# A Nanobody Against a Yippee-like Protein

The target is a yippee-like protein from *Trypanosoma congolense*; the sequence shown may be a single domain of it. The binder is a nanobody, and residues are numbered sequentially along each chain as shown.

Target sequence: MVQRFRVLMGGSEGYSCRRCGAHLCDVGDVISREFRGKHGKAYLVNRCFNFYFGPPEEKELRTGKHIVRDTFCSNCDAYFGWTYDFAYEDKQRYKISRFVMERKLLQLVSVPPPSPTGGEVAT

Starting nanobody: QVQLVESGGGVVQAGGSLRLSCAASGSTSNIIIMAWYRQAPGNVRRLVAAIAVSNGITNYEDSVRGRFTISRDNAENTVSLQMNSLKPEDTAIYYCNVAVRRSGGRYTEESWGQGTQVTVSS

Backbone model:
Amino acid sequence: MVQRFRVLMGGSEGYSCRRCGAHLCDVGDVISREFRGKHGKAYLVNRCFNFYFGPPEEKELRTGKHIVRDTFCSNCDAYFGWTYDFAYEDKQRYKISRFVMERKLLQLVSVPPPSPTGGEVAT
Amino acid sequence: QVQLVESGGGVVQAGGSLRLSCAASGSTSNIIIMAWYRQAPGNVRRLVAAIAVSNGITNYEDSVRGRFTISRDNAENTVSLQMNSLKPEDTAIYYCNVAVRRSGGRYTEESWGQGTQVTVSS
Repeated sequence: MVQRFRVLMGGSEGYSCRRCGAHLCDVGDVISREFRGKHGKAYLVNRCFNFYFGPPEEKELRTGKHIVRDTFCSNCDAYFGWTYDFAYEDKQRYKISRFVMERKLLQLVSVPPPSPTGGEVAT
Repeated sequence: QVQLVESGGGVVQAGGSLRLSCAASGSTSNIIIMAWYRQAPGNVRRLVAAIAVSNGITNYEDSVRGRFTISRDNAENTVSLQMNSLKPEDTAIYYCNVAVRRSGGRYTEESWGQGTQVTVSS
């Protein structure tokens, strides 16, 4: 069962935890697919669900110092990315309170649209 | 470790203002960032604003930029959040927290207070 709590509209897509299938974000919240994580390709995402975050960690990146917190699936504790708590450089502040999600740790899931009539068969 | 006490929450009409305060005590000498977070019912705690101890640089999440101002009292390890033009979606429990540089550059363990409730009525 891949339905989470997003079936208020027609069909939609989300990224789920690859280990347990818990919904982590909506595809519509992906801001950029040009990020890199610890394990390759990553997405910058506006909001996540069904997660908790760890303690703050200072990281020195080529773009300057940041404070980040690792993010974990609240259903199975699997790591999936991090969130930005602080950026020292002005150009990096657009990332604050946003999420990096590592693509290899996610699974794309499509929620089909509700059936319009329940599968009527003509005779 | 660091003890944090939030205060200043309350009930206010939309468009109103509140000022939150947080006092940090205990092992405060290695605090590098002081920050405010909020948690609405059924949601996860999210960062609202942060200030760097070393140089006073501030960061804000998009929905509060221009309405909220984080500030720090240099002498007291106290951080405040001035909240103006409040909206019902700002209703949440507000928590302060800190980032602490440990020996060797490692991060600190989580230490959260009880928070302070902000309720914005329409």

All structures and binding effects below were computed, not measured, and any of them could be mistaken.

## CDR1, CDR2 and the Start of CDR3

**Trial 1.** Predicted consequence of threonine in place of Ile32 and valine in place of Ile57: much weaker binding. The working design stayed as it was. In it, the binder's Ile32 (CDR1) lay only lightly against the target's Ile67, while Ile57 (CDR2) sat against the target's Phe86. With both mutations present, the model could no longer place the nanobody reliably, so no new contacts can be read. Each mutation trimmed or polarized a greasy side chain facing a hydrophobic residue, which may have hurt, but the trial cannot say which one mattered.

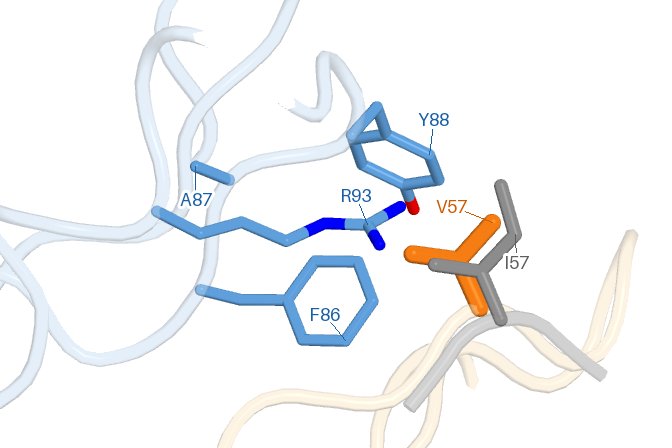
Valine in place of Ile57, laid onto the earlier design's pose, with the old side chain gray, the new one orange and the target's Phe86, Ala87, Tyr88 and Arg93 blue. In every panel, a dashed line is a polar contact in that particular model; the description keeps to bonds found in a majority of the models.

**Trial 2.** Our model estimated that serine in place of Thr58 and proline in place of Tyr107 greatly diminished binding. The working design was kept. Thr58, in CDR2, made slight contact with the target's Arg93, and Ser58 did the same. In CDR3, Tyr107 had rested on the target's Pro56 and Glu57; Pro107 touched Pro55 instead. Elsewhere, the binder's Tyr37 lost its packing on Phe53, and its Asp62 lost a salt bridge with the target's Arg98. Losing that charge pairing probably contributed, though the two mutations were not separated.

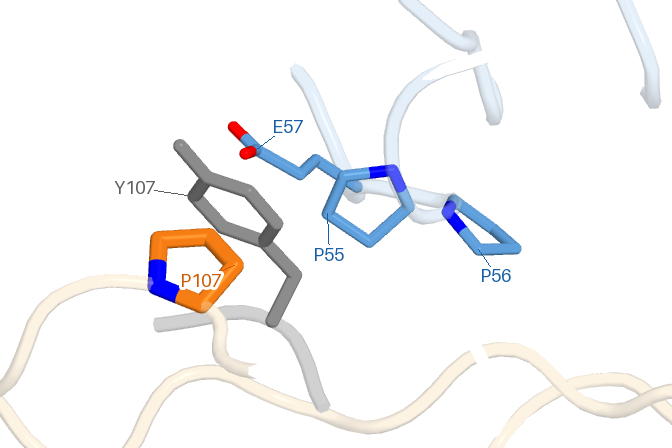
Proline in place of Tyr107, with the target's Pro55, Pro56 and Glu57.

**Trial 3.** With proline in place of Ala99, the overall complex seemed much more loosely bound, according to the prediction. The mutation was not carried forward. Ala99, in CDR3, had packed on the target's Pro56. Pro99 met Arg69 instead, and the whole nanobody shifted. Ile32 gained contacts with the target's Pro56 and Ile67, and Ile33 with Asp85. In exchange, the binder's Tyr37 lost its packing on Phe53 and its hydrogen bonds to Arg69 and Asp85. The likely reading is that the new contacts did not make up for those lost hydrogen bonds.

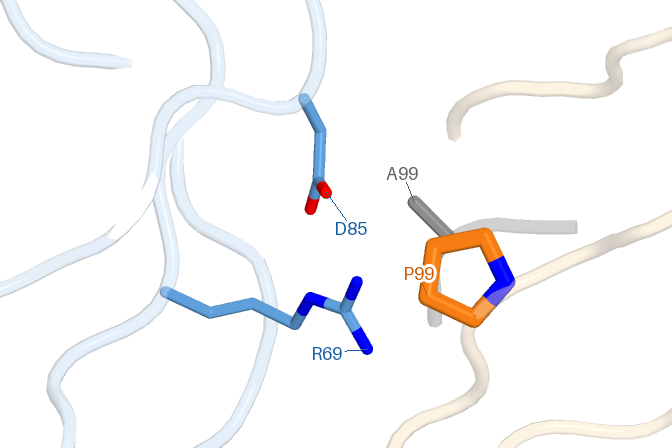
Proline in place of Ala99, with the old binder laid onto the new pose and the target's Arg69 and Asp85 drawn.

**Trial 4.** The affinity expected from phenylalanine in place of Asn55 and tyrosine in place of Ile57 trailed far behind that of the working design, which remained unchanged. Both positions are in CDR2. Asn55 had grazed the target's Tyr88, and Ile57 had packed on Phe86. The model gave no dependable placement for the double mutant. Aromatic side chains can suit an aromatic surface, but two at once may have been too bulky here. That is only an inference, and the pair leaves each mutation's share unknown.

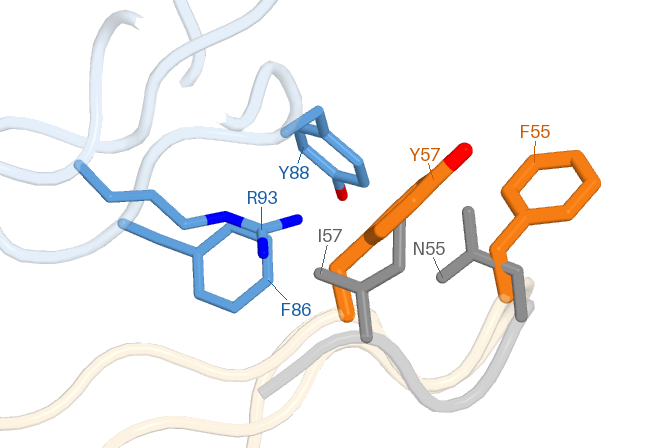
Tyrosine in place of Ile57 and phenylalanine in place of Asn55, laid onto the earlier design's pose, with the target's Phe86, Tyr88 and Arg93.

## The Far End of CDR3 and the Arg101 Salt Bridge

**Trial 5.** Predicted consequence of aspartate in place of Glu110: much weaker binding. The working design stood. This is a conservative swap, keeping the negative charge on a shorter side chain, and neither residue held a steady contact with the target. The changes appeared elsewhere: the binder's Leu47 gained packing on Ile96, while Tyr37 lost Phe53 and Tyr107 lost Glu57. These modest shifts do not fully explain so large a drop.

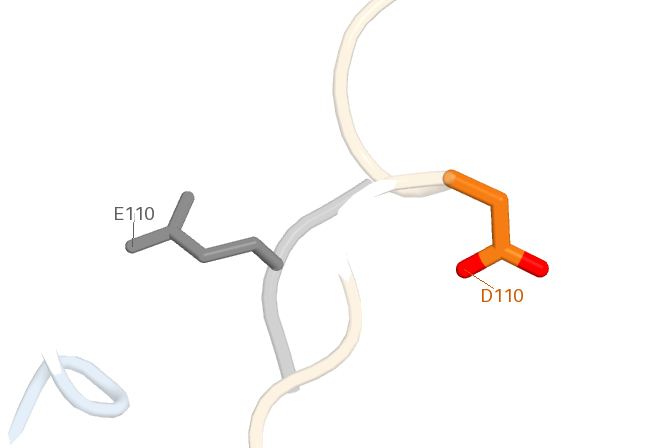
Aspartate in place of Glu110, with the old binder laid onto the new pose and no target residue close enough to be drawn.

**Trial 6.** Our model estimated that arginine in place of Ile32 and asparagine in place of Arg101 sharply diminished binding. Neither was kept. In the working design, the binder's Arg101 formed a salt bridge with the target's Glu58, despite the like charge of Lys65 nearby, and Ile32 lay lightly against Ile67. The mutant could not be positioned with confidence. Asparagine is neutral and cannot replace a salt bridge, a plausible source of loss, but the arginine at position 32 changed at the same time.

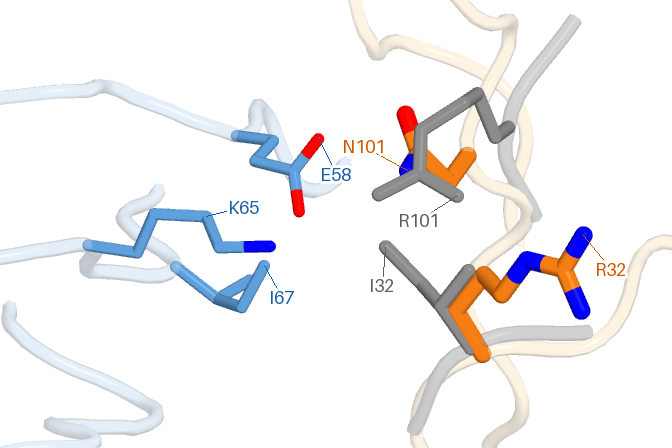
Asparagine in place of Arg101 and arginine in place of Ile32, laid onto the earlier design's pose, with the target's Glu58, Lys65 and Ile67.

## Positions 32 and 57

**Trial 7.** With leucine in place of both Ile32 and Ile57, the overall complex seemed more tightly bound in the prediction, and this double mutant became the working design. Leu32 now packed on the target's Glu58, where Ile32 had made only a faint contact with Ile67. Leu57 kept Phe86 and added Tyr88. The binder's Tyr107 lost its packing on Pro56. Leucine is the same size as isoleucine but branches differently, which may have let it reach these neighbors. The gain belongs to the pair, since neither mutation was tried alone.

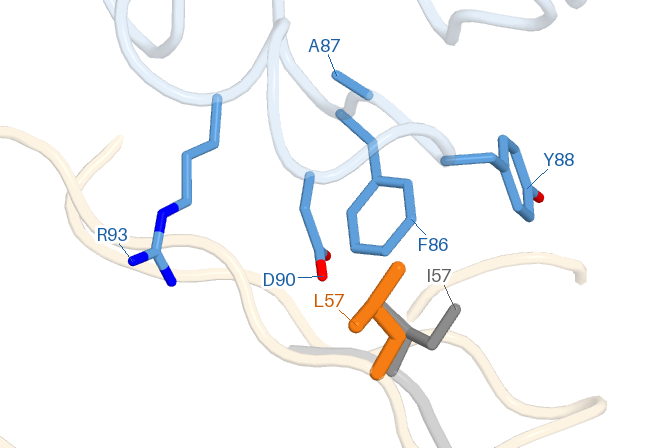
Leucine in place of Ile57, with the target's Phe86, Ala87, Tyr88, Asp90 and Arg93.

**Trial 8.** The affinity predicted for proline in place of Leu57 trailed far behind that of the working design, so Leu57 stayed. Leu57 had packed on the target's Phe86 and Tyr88. With proline there, the model found no placement it could trust. Proline offers a smaller hydrophobic surface and stiffens the backbone, and either could be at fault. Here a single mutation was responsible.

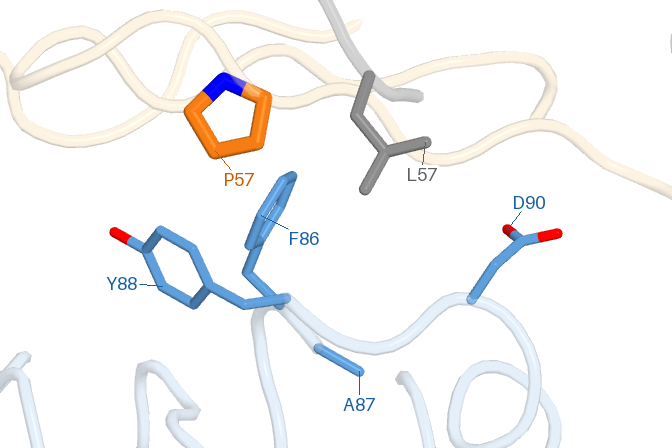
Proline in place of Leu57, with the target's Phe86, Ala87, Tyr88 and Asp90.

## Position 110 and the Floor of CDR2

**Trial 9.** Predicted consequence of phenylalanine in place of Glu110: weaker binding. The glutamate was retained. In the current working design, the binder's Glu110 formed a salt bridge with the target's Arg69. Phe110 packed on Pro56, Glu57 and Ile67 instead, and the nanobody shifted. Ile33 gained Tyr88, Tyr37 packed on Arg69, and the backbone of Arg45 hydrogen-bonded to Arg69. Tyr37 lost its packing on Phe53 and its hydrogen bond to Arg69, and Arg46 lost its hydrogen bond to the backbone of Asn46. An uncharged ring probably could not repay the lost charge pairing.

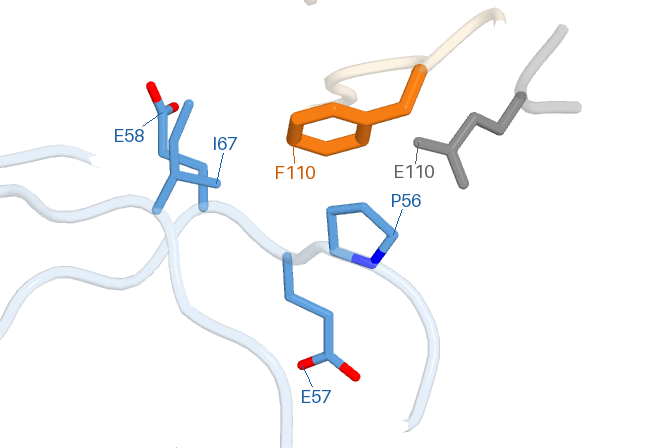
Phenylalanine in place of Glu110, with the old binder laid onto the new pose and the target's Pro56, Glu57, Glu58 and Ile67.

**Trial 10.** Our model estimated that tyrosine in place of Ala50 greatly diminished binding. The working design was unchanged. Ala50, in CDR2, had packed on the target's Phe86. Tyr50 instead met Pro55, Asp70 and Phe72, with a hydrogen bond to Asp70, in a different overall pose. The much larger side chain probably did not fit the original arrangement.

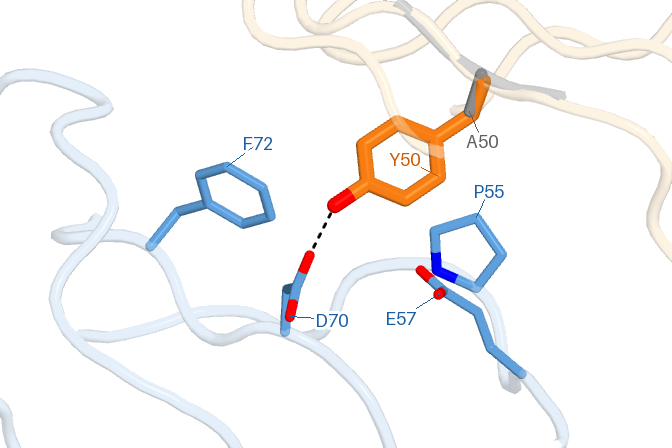
Tyrosine in place of Ala50, with the old binder laid onto the new pose and the target's Pro55, Glu57, Asp70 and Phe72.

**Trial 11.** With leucine in place of Ala52, the overall complex seemed more tightly bound by the model's reckoning, and the mutation was carried forward. Both residues packed on the target's Phe86 and Tyr88, but leucine brings more hydrophobic surface to those rings, a likely reason for the gain. The binder's Leu32 also picked up Ile67, while Ala50 lost Phe86 and Ala99 lost Pro56.

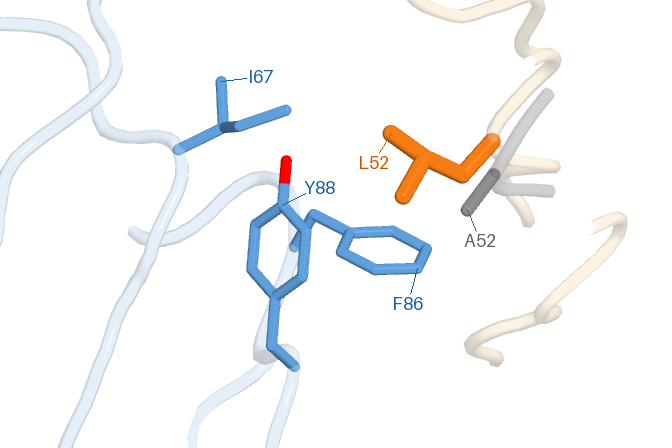
Leucine in place of Ala52, with the target's Ile67, Phe86 and Tyr88.

## CDR1, CDR2 and CDR3 Revisited

**Trial 12.** The affinity predicted for isoleucine in place of Leu57 and tyrosine in place of Arg106 trailed that of the working design, which was kept. Leu57 and Ile57 both packed on the target's Phe86, and neither Arg106 nor Tyr106, in CDR3, held a steady contact. The one listed loss was the binder's Leu47 packing on Ile96. The contacts explain little, and the two mutations cannot be told apart.

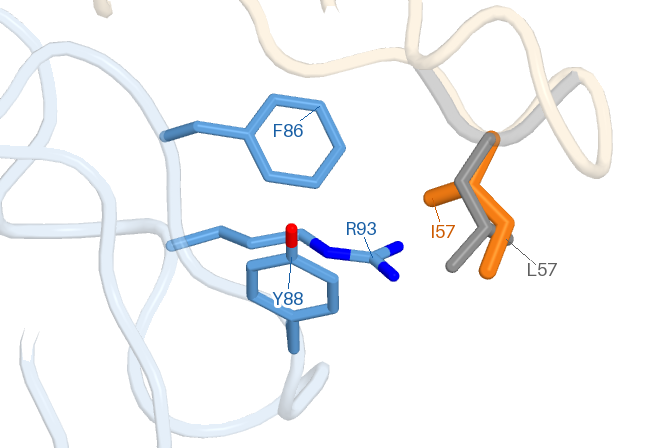
Isoleucine in place of Leu57, with the target's Phe86, Tyr88 and Arg93.

**Trial 13.** Predicted consequence of alanine in place of Leu32 and tyrosine in place of Arg101: much weaker binding. Both were dropped. Leu32 had packed on the target's Glu58 and Ile67; Ala32 reached nothing steadily. Arg101 had formed a salt bridge with Glu58, which Tyr101 only brushed. The binder also lost Ile33 on Phe86, Leu47 on Ile96, and a hydrogen bond from Thr108 to the backbone of Pro56. Lost hydrophobic surface and lost charge pairing both fit the result, in unknown proportions.

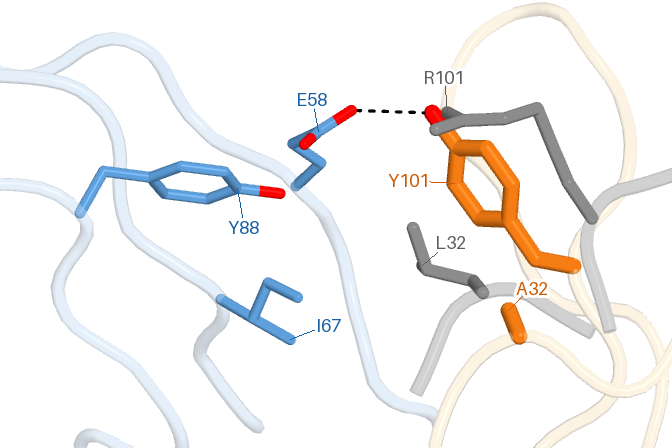
Tyrosine in place of Arg101 and alanine in place of Leu32, with the target's Glu58, Ile67 and Tyr88.

**Trial 14.** Our model estimated that isoleucine in place of Leu57 and serine in place of Glu110 diminished binding. The working design stood. Ile57 kept the packing on the target's Phe86. Glu110 had packed on Pro56 and formed a salt bridge with Arg69; Ser110 held neither. The binder's Glu109 took up a salt bridge with Arg69, and Tyr107 gained Pro56 and Glu58, but Leu32 lost Glu58 and Thr108 lost its hydrogen bond to the backbone of Pro56. The substitute salt bridge was apparently not enough, though the blame cannot be divided.

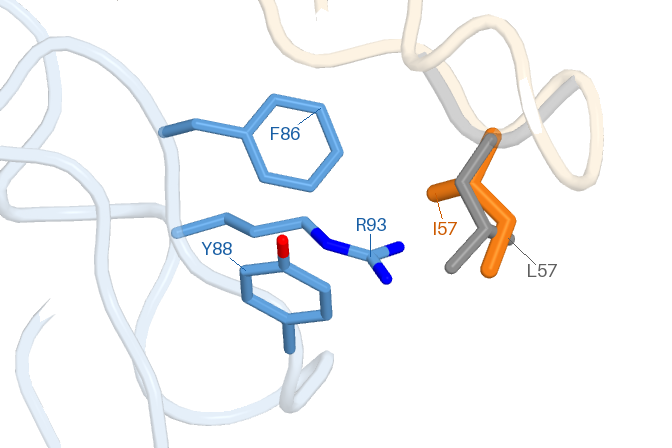
Isoleucine in place of Leu57, with the target's Phe86, Tyr88 and Arg93.

**Trial 15.** With valine in place of Ile33, the overall complex seemed much more loosely bound, again as a prediction. Ile33 was kept. Both side chains packed on the target's Ile67 and Phe86. Ala50 regained Phe86, Leu57 regained Tyr88 and Ala99 regained Pro56, while the binder's Asn97 lost a hydrogen bond to Arg69. Valine is slightly smaller, but the contacts do not account for so large a drop.

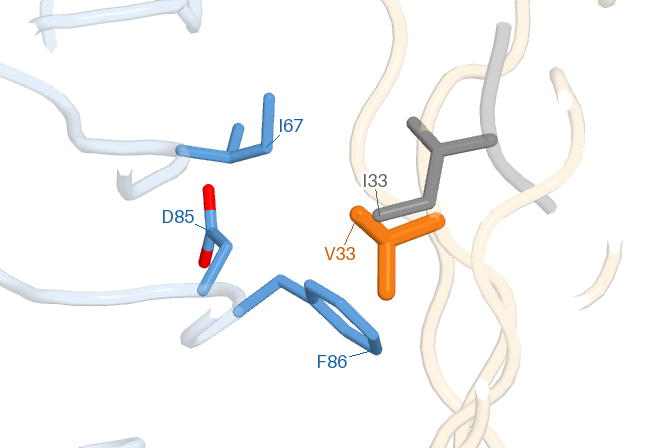
Valine in place of Ile33, with the target's Ile67, Asp85 and Phe86.

## The Final Design

The best design was the one from Trial 11, carrying leucine at positions 32, 52 and 57. It was predicted to bind far better than the starting nanobody, with a confidently modelled interface.

Final nanobody: QVQLVESGGGVVQAGGSLRLSCAASGSTSNILIMAWYRQAPGNVRRLVAAILVSNGLTNYEDSVRGRFTISRDNAENTVSLQMNSLKPEDTAIYYCNVAVRRSGGRYTEESWGQGTQVTVSS

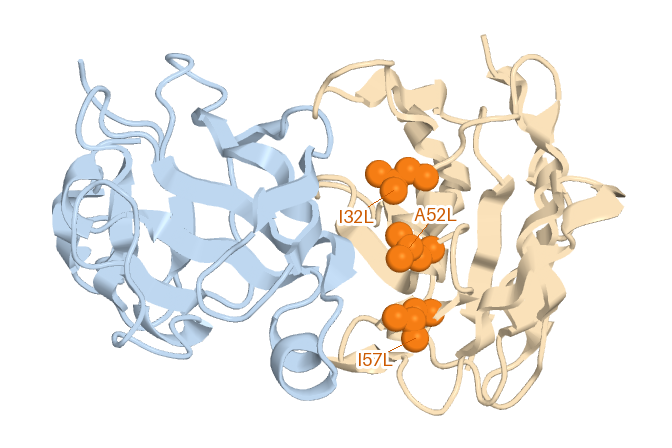
The whole final complex, with the target pale blue, the binder pale orange, and the side chains that differ from the start shown as orange spheres.

## What This Target Wants from a Binder

The predictions favor a hydrophobic patch on the binder facing the target's Ile67, Phe86 and Tyr88. Leucine at position 52 has the clearest support, having been tested alone. Leucines at 32 and 57 improved the design together. Threonine, arginine and alanine at 32 all appeared in losing pairs, as did valine, tyrosine and isoleucine at 57; proline at 57 failed by itself. Ile33 is best left alone, since even valine was costly. Position 50 favors a small residue over tyrosine.

Charge matters around this patch. Glu110 faces the target's Arg69, and aspartate and phenylalanine each lost there alone, as did serine in a pair. Arg101 pairs with Glu58, and both pairs that removed it lost. Proline is best avoided at 99, and is doubtful at 107, where it was tried only alongside another mutation.

Tyr37, Arg46, Asn59 and Asp62 also hold polar contacts in the final model. They were never mutated, so keeping them is a sensible precaution, not a tested lesson.